# Shaping a nanobody against a MafI family immunity protein

The target is a MafI family immunity protein from Rathayibacter, or possibly one domain of it.

Target sequence: MDKKLQALREQQLSDLLERTIGMMNPDQAQRVTDYLDHGEYALCLDQLAYELSEIDEPLPTNVIQTIVSLGTTMGLDPRSWQVLRSE

Starting nanobody, numbered sequentially along the chain: QVQLQESGGGLVQAGGSLTLSCAVSGLPNNRYIIGWFRQAPGKEREFVAAILLLAPVTYYTDSVKGRFTISRDNAKNTVFLQMNSLKPEDTAVYYCAAIKLSNIAGLGSPEEYEYWGQGTQVTVSS

Computed backbone of the complex, before any changes:
């Protein structure tokens, strides 16, 4: 992955993490952040979608839209986020 | 180079208030937690409070809840510990420290923190 794409993924996932970190308990946050710290951007997004799917409360629509957009761009299996529901 | 520097310590009467500051520079990214620890003479360092740099998510040890408030500025380069209703048992050297967000399970464990300030003395007289 070239340096410009790496920087873009870092920014995109950090911004998404900022918006979602308060919805997760410490163990969930640790798992997601660990992937980002090791440059595993696809795994980071996939893990984040999974952790957010464990929350009973609906997610903000813009969070779901961002996850879908990034996941599509990264070529991830859409089954990781199809279960996420907004109000 | 990562630097953490505490300020704002001093002598205060019981029931009084103090605000400690922790100036933070040189961290490689904003995925760190800034925590406050305190150490009374002859005691081990104990966790007091923490705040994420990424978002205003906070944690407190039970003995300070409702009395202490941790916050950060908009630039995220300074973390504050507002200490109200101070008691003599709050007397300690207060340290700020930084731990990776990915190590948050070790939030209360001083050995898990990568960077430490020099400490600032808080003395609460009866």
């Amino acid at each position: 992955m070239d340096k410009k794409l790496q920087a873009l993924r870092e920014q995109q996932l950090s911004d998404l993490l900022e918006r979602t970190i308060g919805m997760m308990n410490p163990d969930q946050a640790q798992r997601v952040t660990d992937y980002l710290d090791h440059g595993e951007y696809a795994l980071c997004l996939d893990q984040l979608a999974y952790e957010l799917s464990e929350i009973d409360e609906p997610l903000p629509t813009n969070v779901i839209q961002t996850i879908v957009s990034l996941g599509t761009t990264m070529g991830l299996d859409p089954r990781s986020w199809q279960v996420l529901r907004s109000e | 180079q990562v630097q953490l520097q505490e300020s704002g310590g001093g002598l205060v009467q019981a029931g009084g208030s103090l605000t400690l500051s922790c100036a933070v520079s040189g961290l490689p990214n904003n995925r760190y937690i800034i925590g406050w620890f305190r150490q009374a003479p002859g005691k081990e360092r104990e966790f007091v409070a923490a705040i994420l740099l990424l978002a205003p998510v906070t944690y407190y040890t039970d003995s300070v809840k409702g009395r202490f408030t941790i916050s950060r500025d908009n630039a995220k380069n300074t973390v504050f510990l507002q200490m109200n209703s101070l008691k003599p048992e709050d007397t300690a050297v207060y340290y700020c420290a930084a731990i990776k967000l990915s190590n948050i399970a070790g939030l209360g464990s001083p050995e898990e923190y990568e960077y430490w300030g020099q400490g600032t003395q808080v003395t609460v007289s009866s």

All structures and outcomes here are computed predictions, and none comes from an experiment.

## Round 1: V57K

The binder's Val57, in CDR2, just grazes the target's Ile21 and Gly22. What happens when it becomes lysine?

Predicted binding is sharply reduced, and the model finds no convincing placement for the nanobody. A long, charged side chain may be unwelcome beside this nonpolar patch. The starting design remains the baseline.

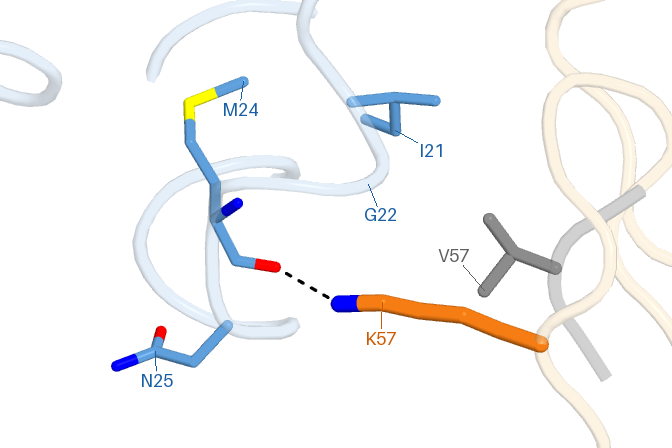
V57K near the target's Ile21 and Gly22, with the old side chain gray, the new one orange and target residues blue. These views use one predicted model apiece and draw its polar contacts as dashes; the discussion ignores those that don't recur across predictions.

## Round 2: A55G and S102N

In CDR2, Ala55 brushes the target's Glu18 and Ile21. In CDR3, Ser102 rests against the target's Thr33 and Asp34 and hydrogen-bonds to Asp37. How do glycine and asparagine fare in their places?

The pair comes out far behind in the prediction, with no reliable binding mode. Glycine could loosen CDR2, or asparagine could disturb the hydrogen bond, but the two effects cannot be separated.

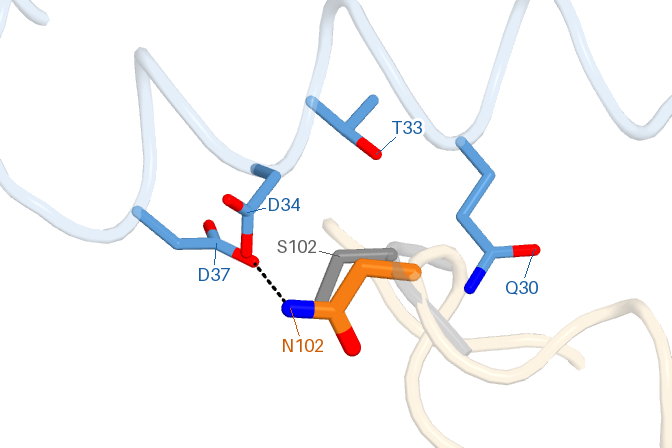
S102N with the target's Gln30, Thr33, Asp34 and Asp37.

## Round 3: S102K

The binder's Ser102 touches two target aspartates, Asp34 and Asp37. What does a positively charged lysine do here?

The predicted effect is negative. Lys102 lies against Thr33 and Asp37 but forms no salt bridge, and serine's hydrogen bond is gone. The binder's Ile104 and Leu107 gain contact with the target's Ala29 and Pro26 respectively, while its Arg31 loses a hydrogen bond to the target's Ser14. Nearby charge apparently does not compensate for a lost polar bond.

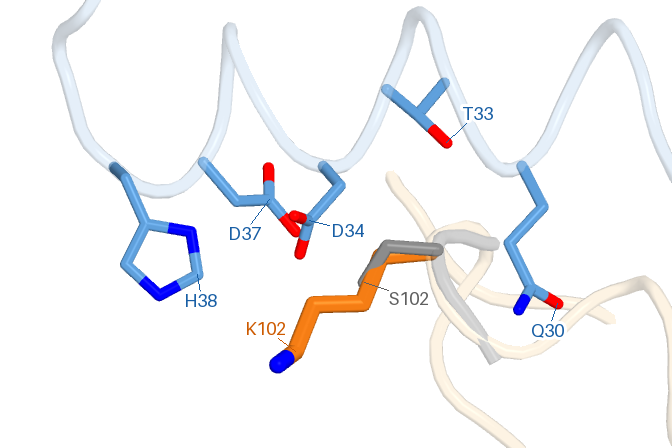
S102K with the target's Thr33, Asp34, Asp37 and His38.

## Round 4: Y59H

Tyr59 of CDR2 makes only glancing contact with the target's Pro26. How does a smaller, more polar ring compare?

Predicted binding is reduced. His59 has no lasting contact with the target, and CDR3 suffers too: Ile104 leaves Pro26 and Gln30, and Ala105 loses its backbone hydrogen bond to Gln30. The tyrosine may help support the neighboring loop.

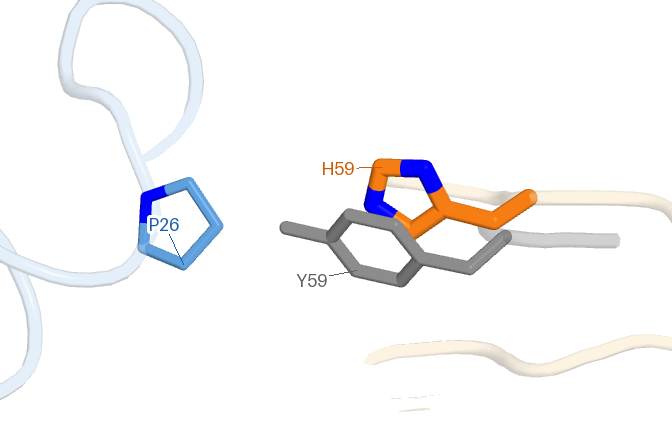
Y59H beside the target's Pro26.

## Round 5: L101W and S102T

Leu101 and Ser102 of CDR3 both lean on the target's Thr33, with the serine also reaching Asp34 and Asp37. What follows if both grow, to tryptophan and threonine?

This is expected to reduce affinity greatly, and no dependable complex emerges. Threonine keeps a hydroxyl but adds a methyl group, while tryptophan adds a large double ring. Either could crowd the target helix.

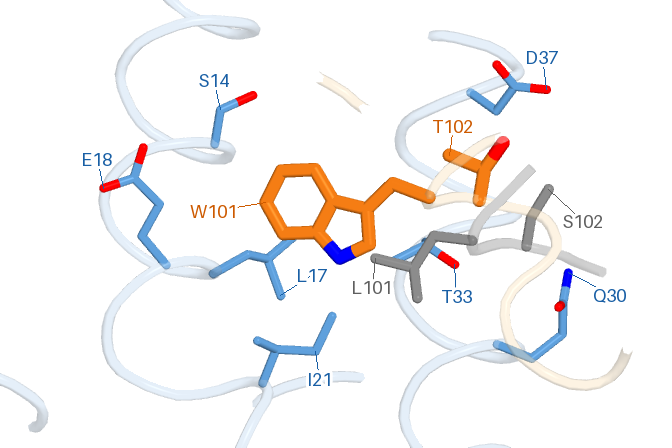
L101W and S102T with the target's Ile21, Gln30, Thr33 and Asp37.

## Round 6: L54Y and I104L

Leu54 of CDR2 sits against the target's Leu17 and Glu18, and Ile104 of CDR3 against its Pro26 and Gln30. What is the result of enlarging the first to tyrosine and swapping the second for its isomer?

The variant falls far behind in the prediction and has no well-defined position on the target. Both mutations reshape a packing surface, so either may be responsible.

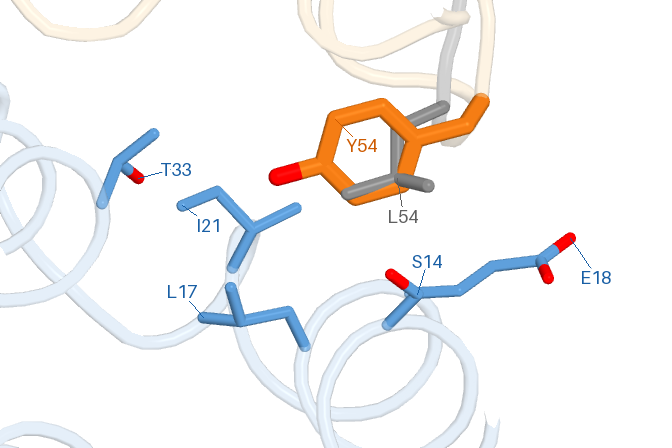
L54Y with the target's Ser14, Leu17, Glu18 and Ile21.

## Round 7: N30R and R31L

In CDR1, Asn30 has no consistent target partner. Arg31 forms salt bridges with the target's Glu10 and Asp37, hydrogen-bonds to Ser14 and touches Leu36. What if the arginine moves back one position and leucine takes its place?

Predicted binding is improved, and this design becomes the baseline. Arg30 forms salt bridges with the target's Asp15 and Glu18. Leu31 gives up the old polar bonds but keeps the Leu36 contact, and the binder's Ser102 adds a backbone hydrogen bond to the target's Thr33. Plausibly each side chain now faces matching chemistry, charge against charge and leucine against leucine, though the credit belongs to the pair.

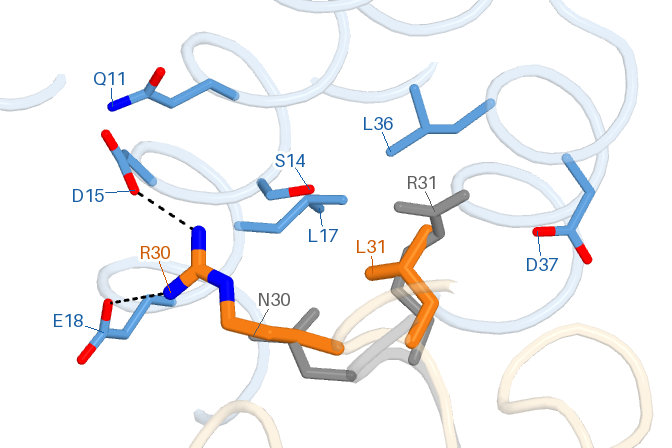
N30R and R31L with the target's Ser14, Asp15, Glu18, Leu36 and Asp37.

## Round 8: S102H and A105H

The binder's Ser102 now hydrogen-bonds to both Thr33 and Asp37 of the target, and the backbone of Ala105 bonds to the target's Gln30. How does CDR3 respond to a histidine at each position?

The predicted effect is strongly negative, with no trustworthy docked structure. Backbone hydrogen bonds need a close approach, which either ring might obstruct.

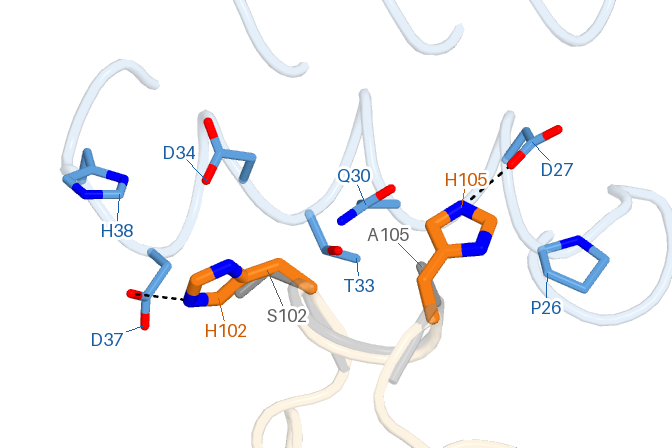
S102H and A105H with the target's Asp27, Gln30, Thr33, Asp34 and Asp37.

## Round 9: R30K and L52F

The binder's Arg30 pairs with the target's Asp15 and Glu18, while Leu52 of CDR2 meets the target's Ile21. What comes of lysine and phenylalanine, which keep the charge and the nonpolar character?

Predicted binding is greatly reduced. Lys30 holds neither salt bridge, and although Phe52 still meets Ile21, the binder's Leu101 loses its own contact there. New bonds from framework Lys76 to the target's Glu18, and from the Ser102 backbone to the target's Gln30, do not make up for this. Arginine's broad guanidinium group may span two acids better than lysine can, but the phenylalanine could also be at fault.

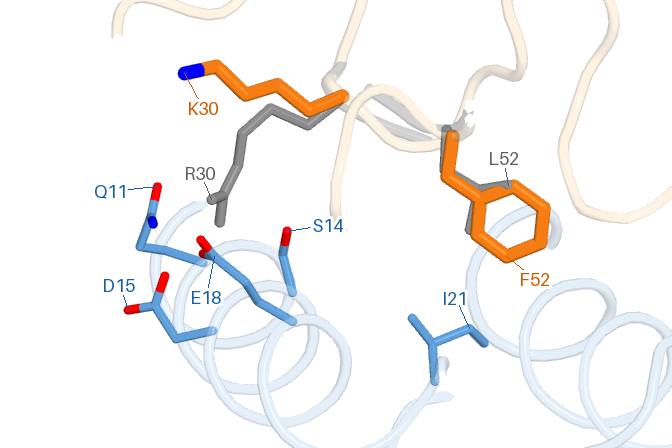
R30K and L52F with the target's Asp15, Glu18 and Ile21.

## Round 10: L31T and S102H

The binder's Leu31 contacts the target's Leu36, and Ser102 sits by the target's Thr33, Asp34 and Asp37. How do threonine and histidine perform?

They come out far behind in the prediction, leaving the complex unresolved. Threonine offers less nonpolar surface, and histidine may again fit poorly, although it is never tested alone.

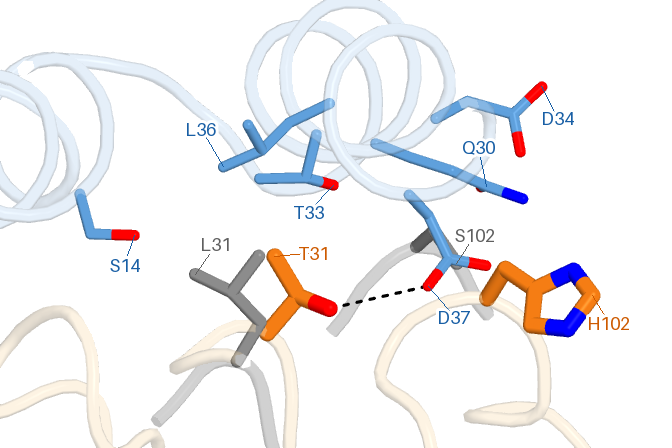
L31T and S102H with the target's Thr33, Asp34, Leu36 and Asp37.

## Round 11: L54K

In this baseline, the binder's Leu54 nestles against the target's Ser14, Leu17 and Glu18. With a glutamate so close, what does lysine do?

Lysine is expected to reduce affinity severely, and the model cannot settle on a binding mode. The site probably needs leucine's compact nonpolar shape against Leu17 more than a partner for the acid.

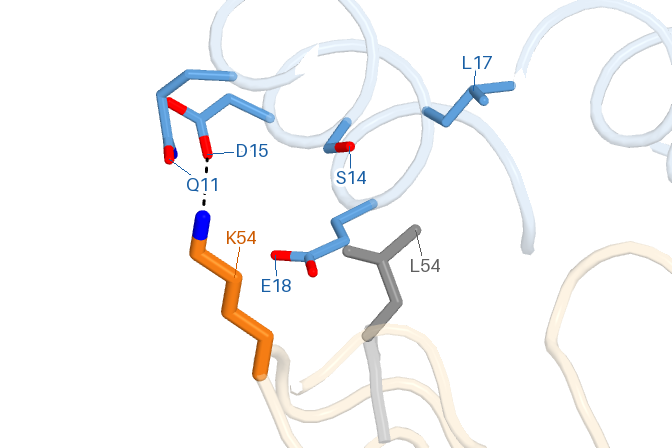
L54K with the target's Ser14, Asp15, Leu17 and Glu18.

## Round 12: S102R

Back to the binder's Ser102, with its bonds to the target's Thr33 and Asp37 and its contact with Asp34. Does arginine behave like lysine here?

Predicted binding is essentially unchanged, so the baseline keeps serine. Arg102 forms salt bridges with both Asp34 and Asp37. The binder also gains a backbone hydrogen bond from Leu101 to Thr33, and contacts from Ala55 to Glu18 and from Ile104 to Ala29. These gains seem only to offset serine's lost bonds, but they suggest that a large residue is tolerable if it engages the aspartates.

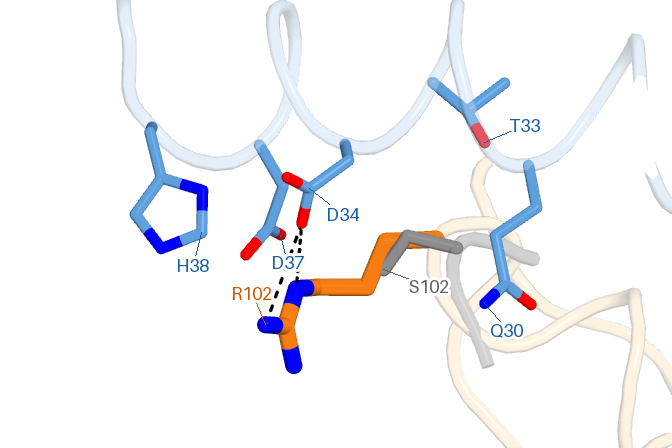
S102R with the target's Thr33, Asp34, Asp37 and His38.

## Round 13: I33V

The binder's Ile33, in CDR1, makes no persistent contact with the target. What does trimming it by one carbon do?

The predicted effect is positive, and Val33 joins the baseline. It makes no persistent contact either, yet CDR3 gains backbone hydrogen bonds, from Leu101 to the target's Thr33 and from Ile104 to its Gln30. The smaller side chain may let that loop settle more favorably.

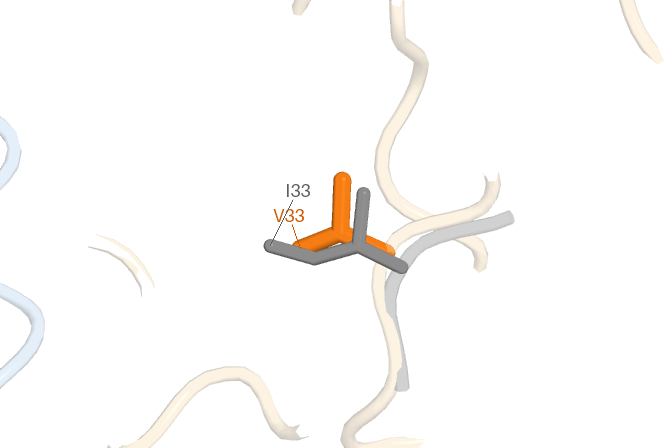
I33V, with no target residue close enough to be drawn.

## Round 14: L54F and A105G

The binder's Leu54 covers the target's Ser14, Leu17 and Glu18, and Ala105 bonds through its backbone to the target's Gln30. What if the first gains a ring and the second loses its methyl group?

Predicted binding is much reduced, with no credible arrangement of the two proteins. Phenylalanine may be the wrong shape despite being nonpolar, or glycine may make CDR3 too flexible.

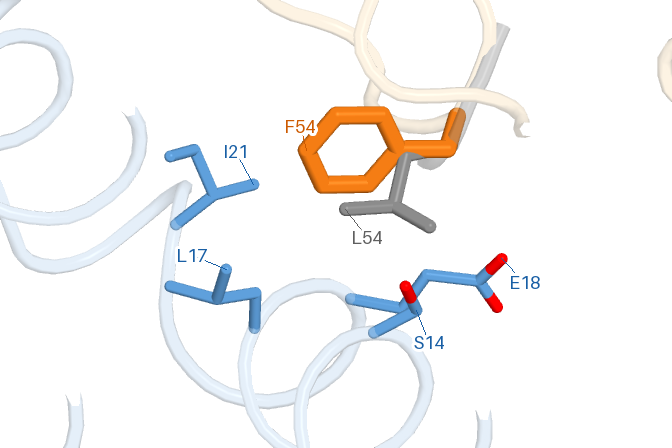
L54F with the target's Ser14, Leu17, Glu18 and Ile21.

## Round 15: L107Y and S109R

Neither Leu107 nor Ser109 of CDR3 keeps regular contact with the target. What do tyrosine and arginine make of these positions?

The pair comes out ahead in the prediction, and both mutations enter the baseline. Tyr107 lies against the target's Pro26, while Arg109 finds no regular partner. The binder's Lys100 gains a salt bridge with the target's Asp37, and Ile104 reaches its Ala29. Aromatic rings often pack well with proline, and added positive charge could suit this acidic target, but neither contribution is isolated.

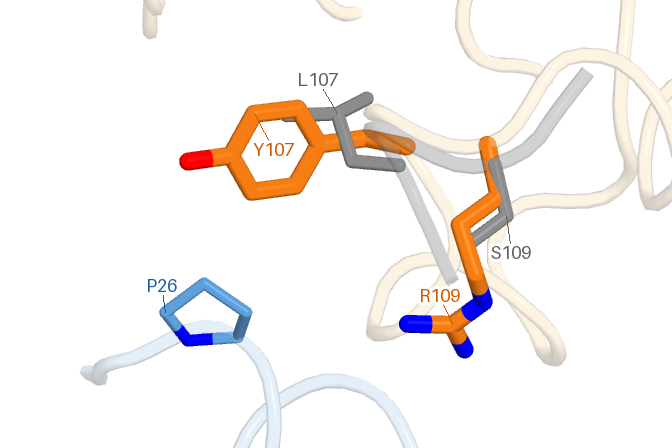
L107Y and S109R with the target's Pro26.

## Round 16: L54R

The binder's Leu54 still touches the target's Ser14, Leu17 and Glu18, with Asp15 nearby. What happens with arginine?

The predicted effect is heavily negative. Arg54 keeps the Ser14 contact and forms salt bridges with Asp15 and Glu18, but abandons Leu17. The binder's Arg30 loses its bridges to those same acids, and Lys100 loses its bridge to the target's Asp37. The new arginine seems to take partners already in use while, as lysine probably does, sacrificing nonpolar packing.

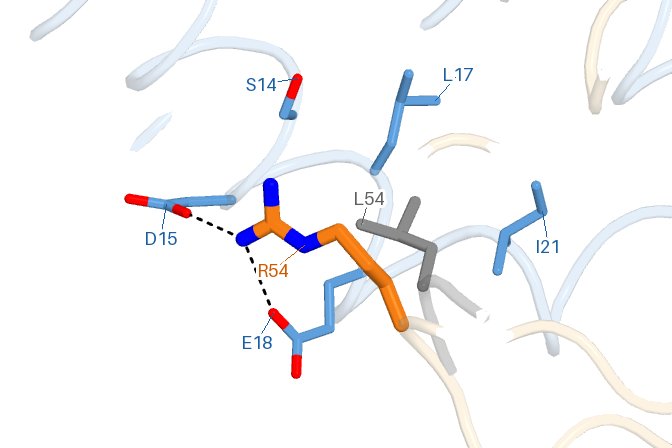
L54R with the target's Ser14, Asp15, Leu17 and Glu18.

## Round 17: L54F and I104K

The binder's Leu54 lies over the target's Ser14, Leu17 and Glu18. Ile104 fits against the target's Pro26, Ala29 and Gln30, with a backbone hydrogen bond to the last. How do phenylalanine and lysine compare?

Together they are expected to reduce affinity drastically, and the binding mode becomes uncertain. The ring may again fit badly, or lysine may bring charge into a largely nonpolar contact.

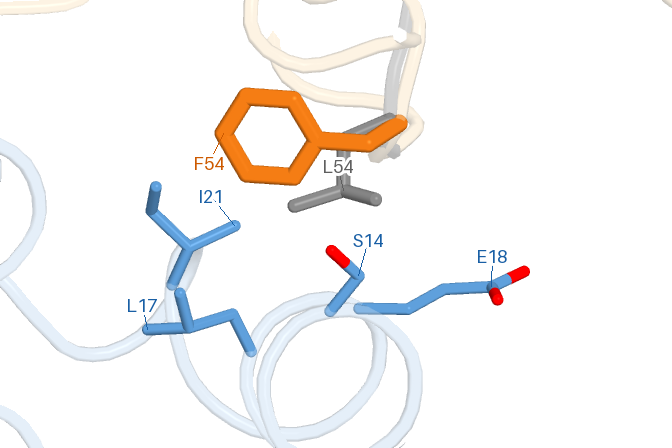
L54F, with the variant laid onto the earlier design's pose, near the target's Ser14, Leu17, Glu18 and Ile21.

## Round 18: I104W

The binder's Ile104 fills the space by the target's Pro26, Ala29 and Gln30. What does a larger nonpolar side chain do on its own?

Tryptophan finishes far behind in the prediction, without a reliable placement on the target. Since the variants with leucine and lysine also fare badly, albeit alongside other mutations, isoleucine's particular branched shape may be what counts.

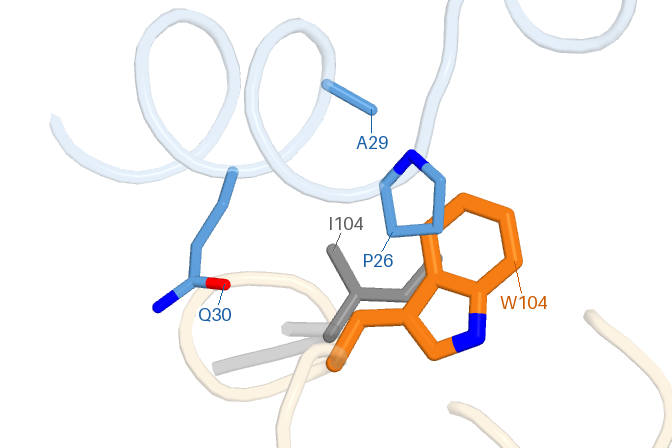
I104W with the target's Pro26, Ala29 and Gln30.

## What this target wants from a binder

The best design is the baseline from round 15, carrying N30R, R31L, I33V, L107Y and S109R. It comes out far ahead of the start in the prediction, with a confidently modelled interface.

Final sequence: QVQLQESGGGLVQAGGSLTLSCAVSGLPNRLYVIGWFRQAPGKEREFVAAILLLAPVTYYTDSVKGRFTISRDNAKNTVFLQMNSLKPEDTAVYYCAAIKLSNIAGYGRPEEYEYWGQGTQVTVSS

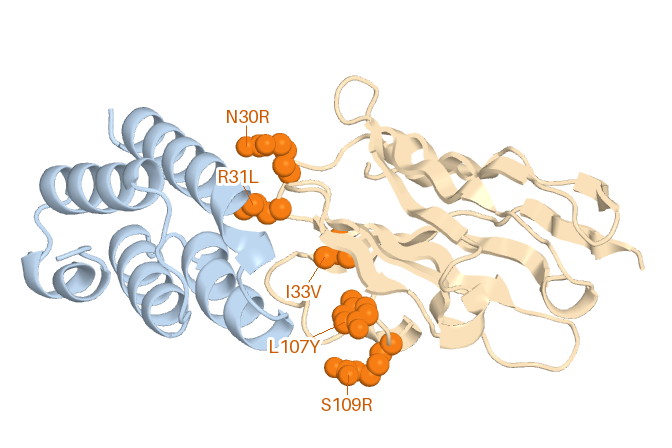
The final complex, with the target pale blue, the binder pale orange and side chains that differ from the start as orange spheres.

The predictions favor a binder that pairs specific acids on the target's helices with positive charges: Arg30 with Asp15 and Glu18, and Lys100 with Asp37. They also favor compact nonpolar side chains, with the binder's Leu31 on the target's Leu36, Leu54 on Leu17, Leu52 and Leu101 on Ile21, and Ile104 on Pro26 and Ala29. The binder's Tyr59 and Tyr107 add aromatic contact with Pro26.

CDR3 is favored lying close to the target, with backbone hydrogen bonds from Leu101 and Ser102 to the target's Thr33, and from Ile104 and Ala105 to its Gln30. Binder position 102 needs a bond to Asp37, supplied by serine or about equally well by arginine. Away from the contact surface, valine is preferred to isoleucine at binder position 33.

The predictions argue against positive charge at binder positions 54 and 57, lysine at 102, histidine at 59 and tryptophan at 104. Paired mutations also cast doubt on aromatic rings at 52, 54 and 101, and on histidine at 102 and 105. An added charge looks most useful where it reaches an unclaimed acid and leaves the nonpolar packing intact.